Polar and charged groups give up water when an interface buries them, and a binder has to repay that cost. The site on this bacterial haloacid dehalogenase posed that problem, mixing histidine, lysine and amide side chains with small hydrocarbon patches. The binder was a nanobody, numbered here sequentially along its chain, as is the target. Nothing was measured in a lab: structures were predicted, and each effect was judged from a computed interface score.

Target sequence: MQVVIFDFYGVIYNPLTSQPTAGLREFVELLNAQAVHCGVASSTQSSTIETFLQEHGLDSYFPVVIGSDKVTRIKPDPECYRAVAKAYTVQPADCIVIDDSLDAVAEAKQAGFETVFFGNDLDSFEKIATLLKL

Starting nanobody: QVQLVESGGGLVQAGDSLRLSCAASGLTSSILVMGWFRQAPGREREFVASIPVKGSATYGTDSVKGRFAISRDNAKNTMYLQMNSLKPEDTAVYYCAAVGWSSATDLEMYWGQGTQVTVSS

The two are predicted to dock like this:
Amino acid sequence: MQVVIFDFYGVIYNPLTSQPTAGLREFVELLNAQAVHCGVASSTQSSTIETFLQEHGLDSYFPVVIGSDKVTRIKPDPECYRAVAKAYTVQPADCIVIDDSLDAVAEAKQAGFETVFFGNDLDSFEKIATLLKL
Amino acid sequence: QVQLVESGGGLVQAGDSLRLSCAASGLTSSILVMGWFRQAPGREREFVASIPVKGSATYGTDSVKGRFAISRDNAKNTMYLQMNSLKPEDTAVYYCAAVGWSSATDLEMYWGQGTQVTVSS
């Protein structure tokens, strides 16, 4: 695992509170401590994502942000995930995609990414950290 | 367009240190991530280490972990590879690479010409 690719809406961003999802900061700190790169792949505009990250002191954990304005085809097309992988010069198989859309997760998996559906039994970053043995 | 120029290669003995530099010029504000690759004779080019232009996280491949350190000087648009405890198997041409935006939606990968590192036993 060399790169973790995060969806924004419903994963980084909690729409119920308008805050970062509980446990996100601790999770990216664990990844950073293990030299794992992080990126964002989203159908939200890049400037919106970047502003949110900066406002919450999270921008240094996500140097690569691929919003809707950075692709020609939006989710569930895997273009945005591939763009993060390309920026870090890794293959899809070296990445884990965390996304709360079943269609997006299915297409990412078919494109060769490892995937985690954010929801159901894996609805917190603590549970995902346990799954990934962090 | 982005131009990359490596320097700092040479012939050293096993156990020595060497520091490679990569100077970036042109549309450097478009660069997202820089890195080092290497290619030994008769082998495929392999990833060594990467550093995003923003943030603090770096990644290095397992074979160099703890021995090589990647860093950057943003004011000079220059990336470095500090190579310590060099081994004969580190002998290769070392390539600087950068990935950046060439248009609103296109990422381009740029390569330097390479610098030779030779480690004698």

## Step 1: Position 99

The edit p.Val99Ile enlarged a CDR3 residue that rested on target Ala87. It was computed to be highly unfavorable. Ile99 still reached Ala87, but binder Val33, Ser50 and Tyr59 lost contacts with target Ala87, His37 and Gln2, respectively. The extra carbon probably nudged the binder out of place.

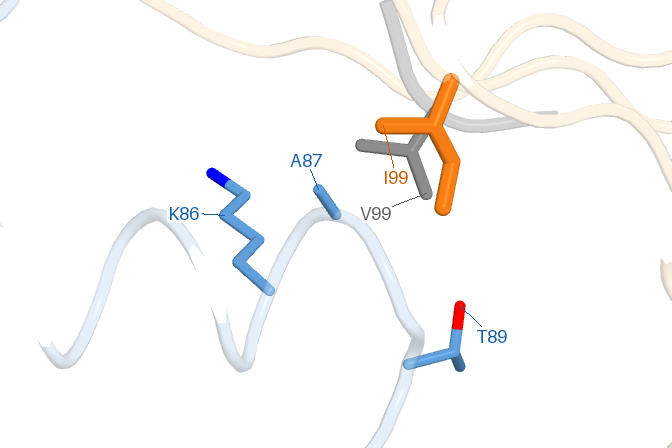
The p.Val99Ile edit near target Lys86, Ala87 and Thr89, with the old side chain gray, the new one orange and target residues blue. The close-ups each come from a single predicted structure, whose polar contacts are dashed; a bond that most other predictions lack is treated as absent in the text.

## Step 2: Positions 57 and 109

Before p.Ala57Thr/p.Met109Ile, CDR2 Ala57 grazed target Asn32 and His37, while CDR3 Met109 lay against target Thr89. The modelled interaction got stronger, and this became the current lead. Thr57 hydrogen-bonded to Asn32, whereas Ile109 only brushed target Lys86 and Thr89. The new bond was a plausible cause, though neither edit was tested alone.

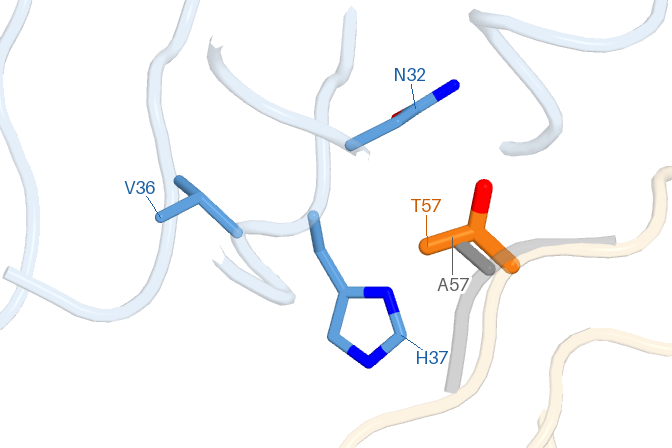
The p.Ala57Thr edit beside target Asn32, Val36 and His37.

## Step 3: Positions 52 and 55

Next came p.Pro52Ser/p.Gly55Glu in CDR2, where Pro52 sat against target His37 and Pro63, and Gly55 skimmed target Ser60. The pair was far inferior by the score. No reliable binding pose emerged. Losing proline's rigid ring or glycine's flexibility may have reshaped the loop.

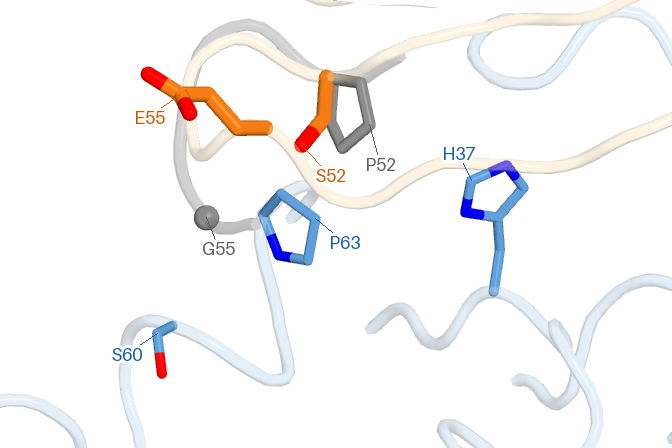
The p.Pro52Ser/p.Gly55Glu variant laid onto the earlier pose, with target His37, Ser60 and Pro63.

## Step 4: Position 105

In p.Thr105Val, a methyl replaced the hydroxyl of a CDR3 residue touching target Lys70, Val71 and Thr72. This was predicted to weaken binding. Valine kept the same partners, so contacts did not explain the loss; a small polar residue may better suit this partly polar patch.

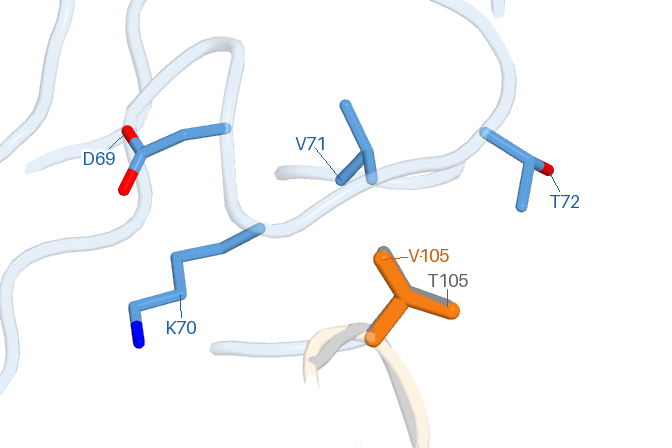
The p.Thr105Val edit among target Asp69, Lys70, Val71 and Thr72.

## Step 5: Positions 59 and 101

Two aromatic rings were removed by p.Tyr59Leu/p.Trp101Lys. CDR2 Tyr59 had hydrogen-bonded to target Gln2 and leaned on Ala35 and His37; CDR3 Trp101 had covered target Ile66 and Lys70. The change was predicted to be very harmful. The binder could not be placed confidently, perhaps because packing was lost at both sites and Lys101 would repel Lys70.

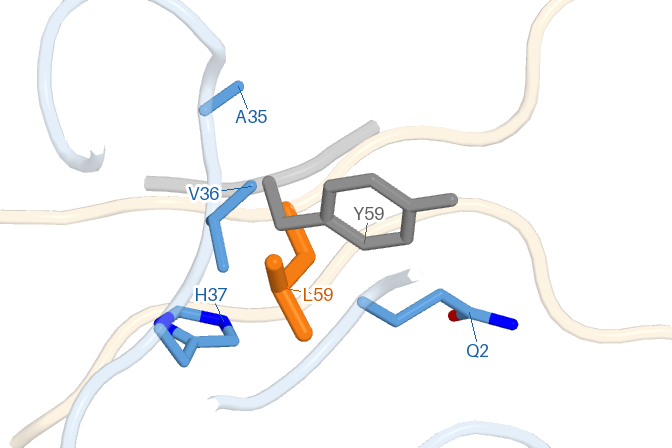
The p.Tyr59Leu edit laid onto the earlier pose, near target Gln2, Ala35, Val36 and His37.

## Step 6: Positions 55 and 59

With p.Gly55Leu/p.Tyr59Met, nonpolar chains replaced the glycine near target Ser60 and the tyrosine bonded to target Gln2. The modelled interaction got weaker. Leu55 and Met59 only grazed Ser60 and His37, respectively. Binder Phe47 now met Gln2, but Thr57 lost its bond to target Asn32, suggesting that packing had not made up for the missing polar contacts.

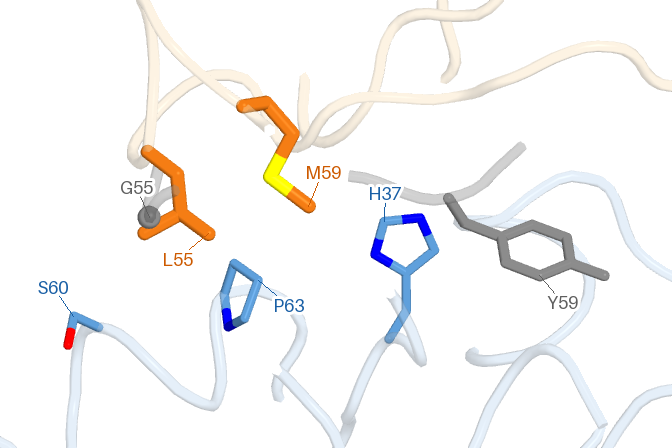
The p.Gly55Leu/p.Tyr59Met edits near target His37, Ser60 and Pro63, with the old binder laid onto the new pose.

## Step 7: Positions 58 and 59

The pair p.Thr58Asn/p.Tyr59Asp altered CDR2 Thr58, which lightly touched target Ala35 and His37, along with the Gln2-binding tyrosine. It was computed to be unfavorable. Neither new residue held a steady contact, and binder Thr57 again lost its bond to Asn32. Aspartate may have been too short to reach Gln2.

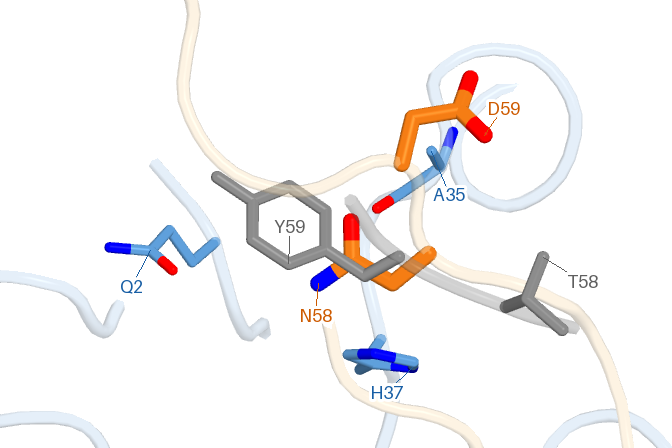
The p.Thr58Asn/p.Tyr59Asp edits near target Gln2, Ala35 and His37.

## Step 8: Positions 32 and 107

In p.Leu32Phe/p.Leu107Lys, CDR1 Leu32 had just reached target Ala87. CDR3 Leu107 had nestled against the target helix at Ala83, Lys86 and Ala87, with a backbone hydrogen bond to Lys86. Binding was predicted to weaken sharply. No trustworthy pose remained. Lysine probably suited this hydrocarbon patch beside Lys86 poorly, although phenylalanine's bulk could also have contributed.

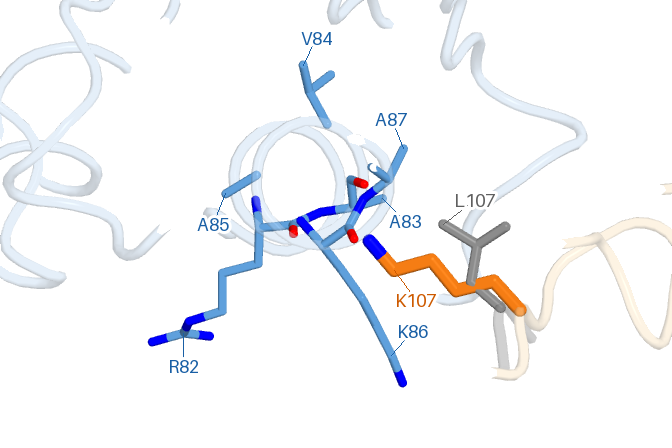
The p.Leu107Lys edit laid onto the earlier pose, beside target Arg82 through Ala87.

## Step 9: Positions 50 and 52

The edits p.Ser50Gln/p.Pro52Tyr enlarged two CDR2 neighbors of target His37: Ser50 had hydrogen-bonded to it, and Pro52 had pressed against it and Pro63. By the score, the variant was greatly inferior. Its placement was uncertain, possibly because the larger side chains crowded the histidine.

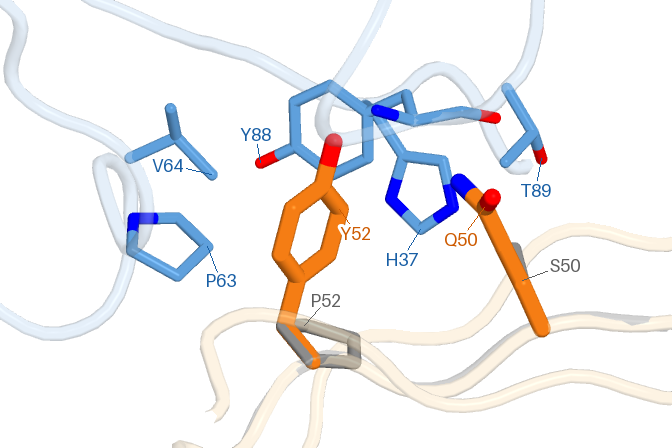
The p.Ser50Gln/p.Pro52Tyr variant laid onto the earlier pose, with target His37, Pro63, Val64, Tyr88 and Thr89.

## Step 10: Position 50

A lone edit, p.Ser50Asp, changed the serine bonded to target His37. It was predicted to strengthen binding and was carried forward. Asp50 kept the hydrogen bond and also packed against the histidine. A short carboxylate is a good acceptor for an imidazole NH, which likely explained the gain.

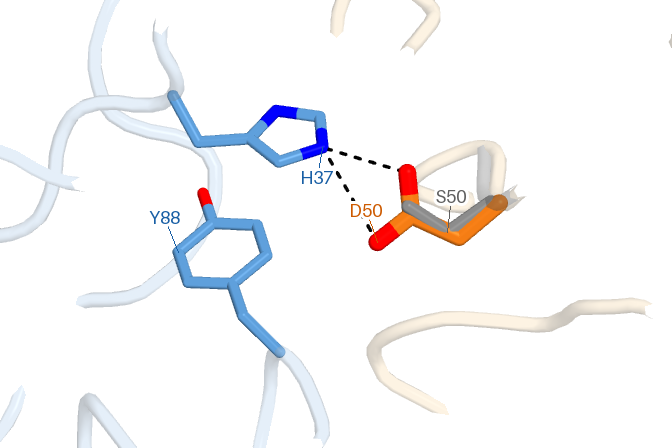
The p.Ser50Asp edit beside target His37 and Tyr88.

## Step 11: Positions 101 and 105

In CDR3, p.Trp101Phe/p.Thr105Tyr shrank the ring over target Ile66 and Lys70 and enlarged the residue against Lys70, Val71 and Thr72. The modelled interaction got much weaker. Both positions kept their partners, and binder Ile109 even gained packing on target Lys86. The contacts therefore offered no explanation.

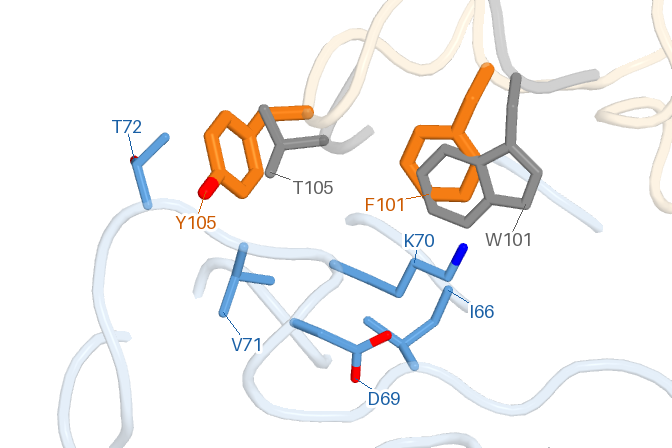
The p.Trp101Phe/p.Thr105Tyr edits with target Ile66, Asp69, Lys70, Val71 and Thr72.

## Step 12: Positions 59 and 104

Ahead of p.Tyr59Lys/p.Ala104Gly, Tyr59 rested on target Gln2 and His37, now without a hydrogen bond, and CDR3 Ala104 skimmed target Asp69 and Lys70. The pair was predicted to be helpful and joined the current lead. Lys59 kept the packing and hydrogen-bonded to Gln2, while Gly104 remained peripheral. Lysine's reach and terminal donor may have mattered, but the edits were not separated.

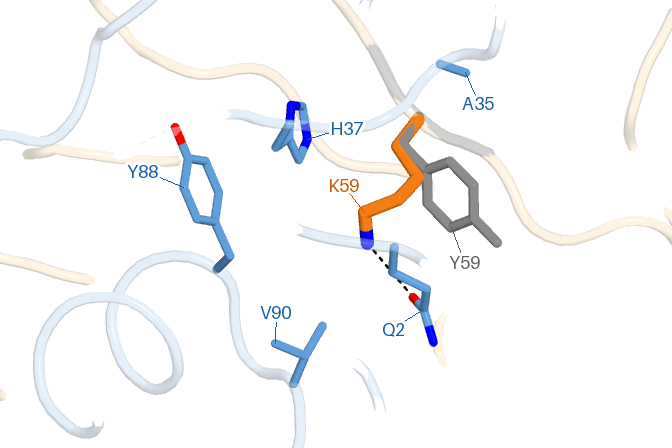
The p.Tyr59Lys edit with target Gln2, Ala35, His37, Tyr88 and Val90.

## Step 13: Position 52

On its own, p.Pro52His replaced the proline lying against target His37 and Pro63. It was computed to be strongly unfavorable. As with serine and tyrosine here, no dependable pose was found. With small and large replacements alike failing, proline's shape or backbone restraint seemed important.

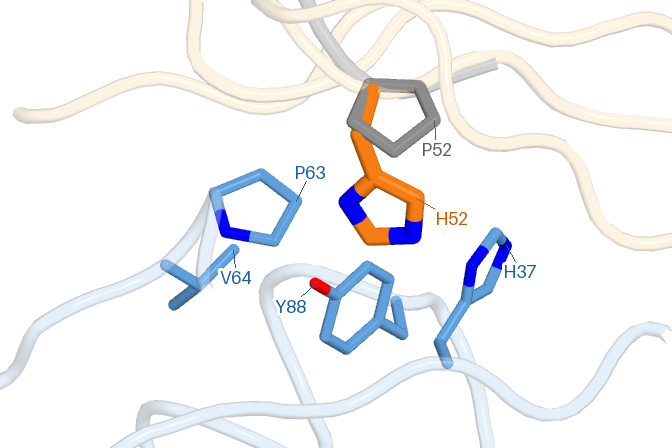
The p.Pro52His variant laid onto the earlier pose, with target His37, Pro63, Val64 and Tyr88.

## Step 14: Position 107

The edit p.Leu107Val shortened the side chain spanning target Ala83, Lys86 and Ala87. A large loss of binding was predicted. Val107 kept the backbone bond but no longer packed against Ala83, and binder Val33 lost Ala87. Being nonpolar was apparently insufficient without leucine's reach.

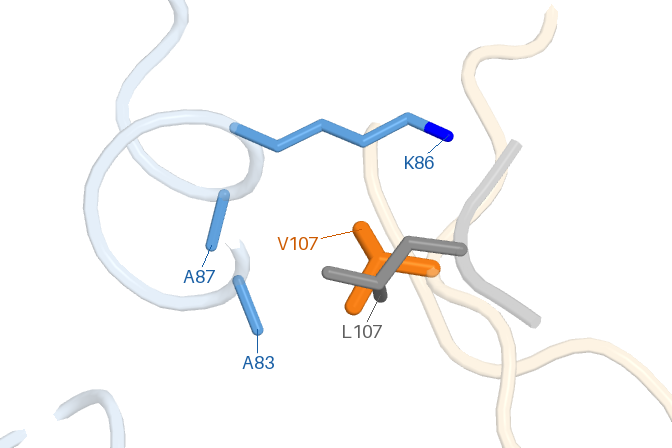
The p.Leu107Val edit against target Ala83, Lys86 and Ala87.

## Step 15: Positions 50 and 59

The reversion p.Asp50Ser/p.Lys59Tyr removed the aspartate bonded to target His37 and the lysine bonded to target Gln2. It was far inferior by the score. Ser50 still bonded to His37, but Tyr59 made no bond to Gln2, and binder Pro52 and Thr57 lost packing on His37 and Asn32, respectively. Since Gly104 remained, the charged pair appeared to help seat CDR2.

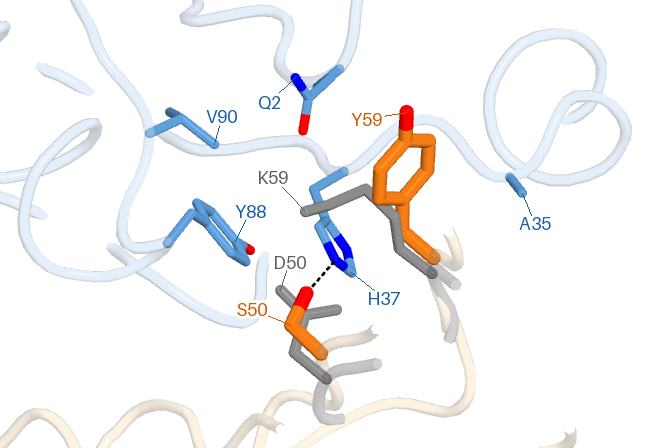
The p.Asp50Ser/p.Lys59Tyr edits with target Gln2, Ala35, His37, Tyr88 and Val90.

## The resulting design

The best design came from step 12 and carried p.Ser50Asp/p.Ala57Thr/p.Tyr59Lys/p.Ala104Gly/p.Met109Ile. It was far superior to the start by the score, with a confidently predicted interface.

Final nanobody: QVQLVESGGGLVQAGDSLRLSCAASGLTSSILVMGWFRQAPGREREFVADIPVKGSTTKGTDSVKGRFAISRDNAKNTMYLQMNSLKPEDTAVYYCAAVGWSSGTDLEIYWGQGTQVTVSS

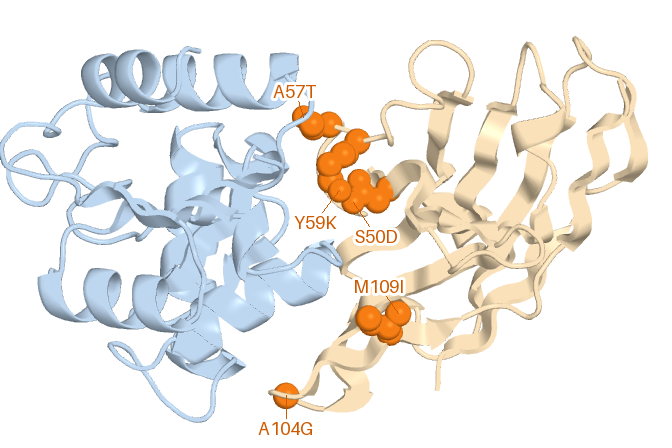
The final complex, with the target pale blue, the binder pale orange and side chains differing from the start as orange spheres.

## What this target wants

The predictions favored well-placed polar groups in CDR2: a short acid at position 50 for target His37, a small hydroxyl at 57 for Asn32, and a long hydrogen-bond donor at 59 for Gln2. Of these, only Asp50 was tested alone. They also favored keeping binder Pro52 against His37 and Pro63.

In CDR3, they favored close fit: Val99 and Leu107 on the target helix around Ala87, Trp101 over Ile66 and Lys70, and a small polar Thr105 beside Lys70 through Thr72. Binder Leu32, Val33, Phe37 and Lys54 supplied further packing.

The edits to avoid were replacing Pro52, enlarging Val99, shortening Leu107 and removing the hydroxyl of Thr105. Lysine at 101 or 107, near the target's own lysines, was also suspect, though tested only in pairs.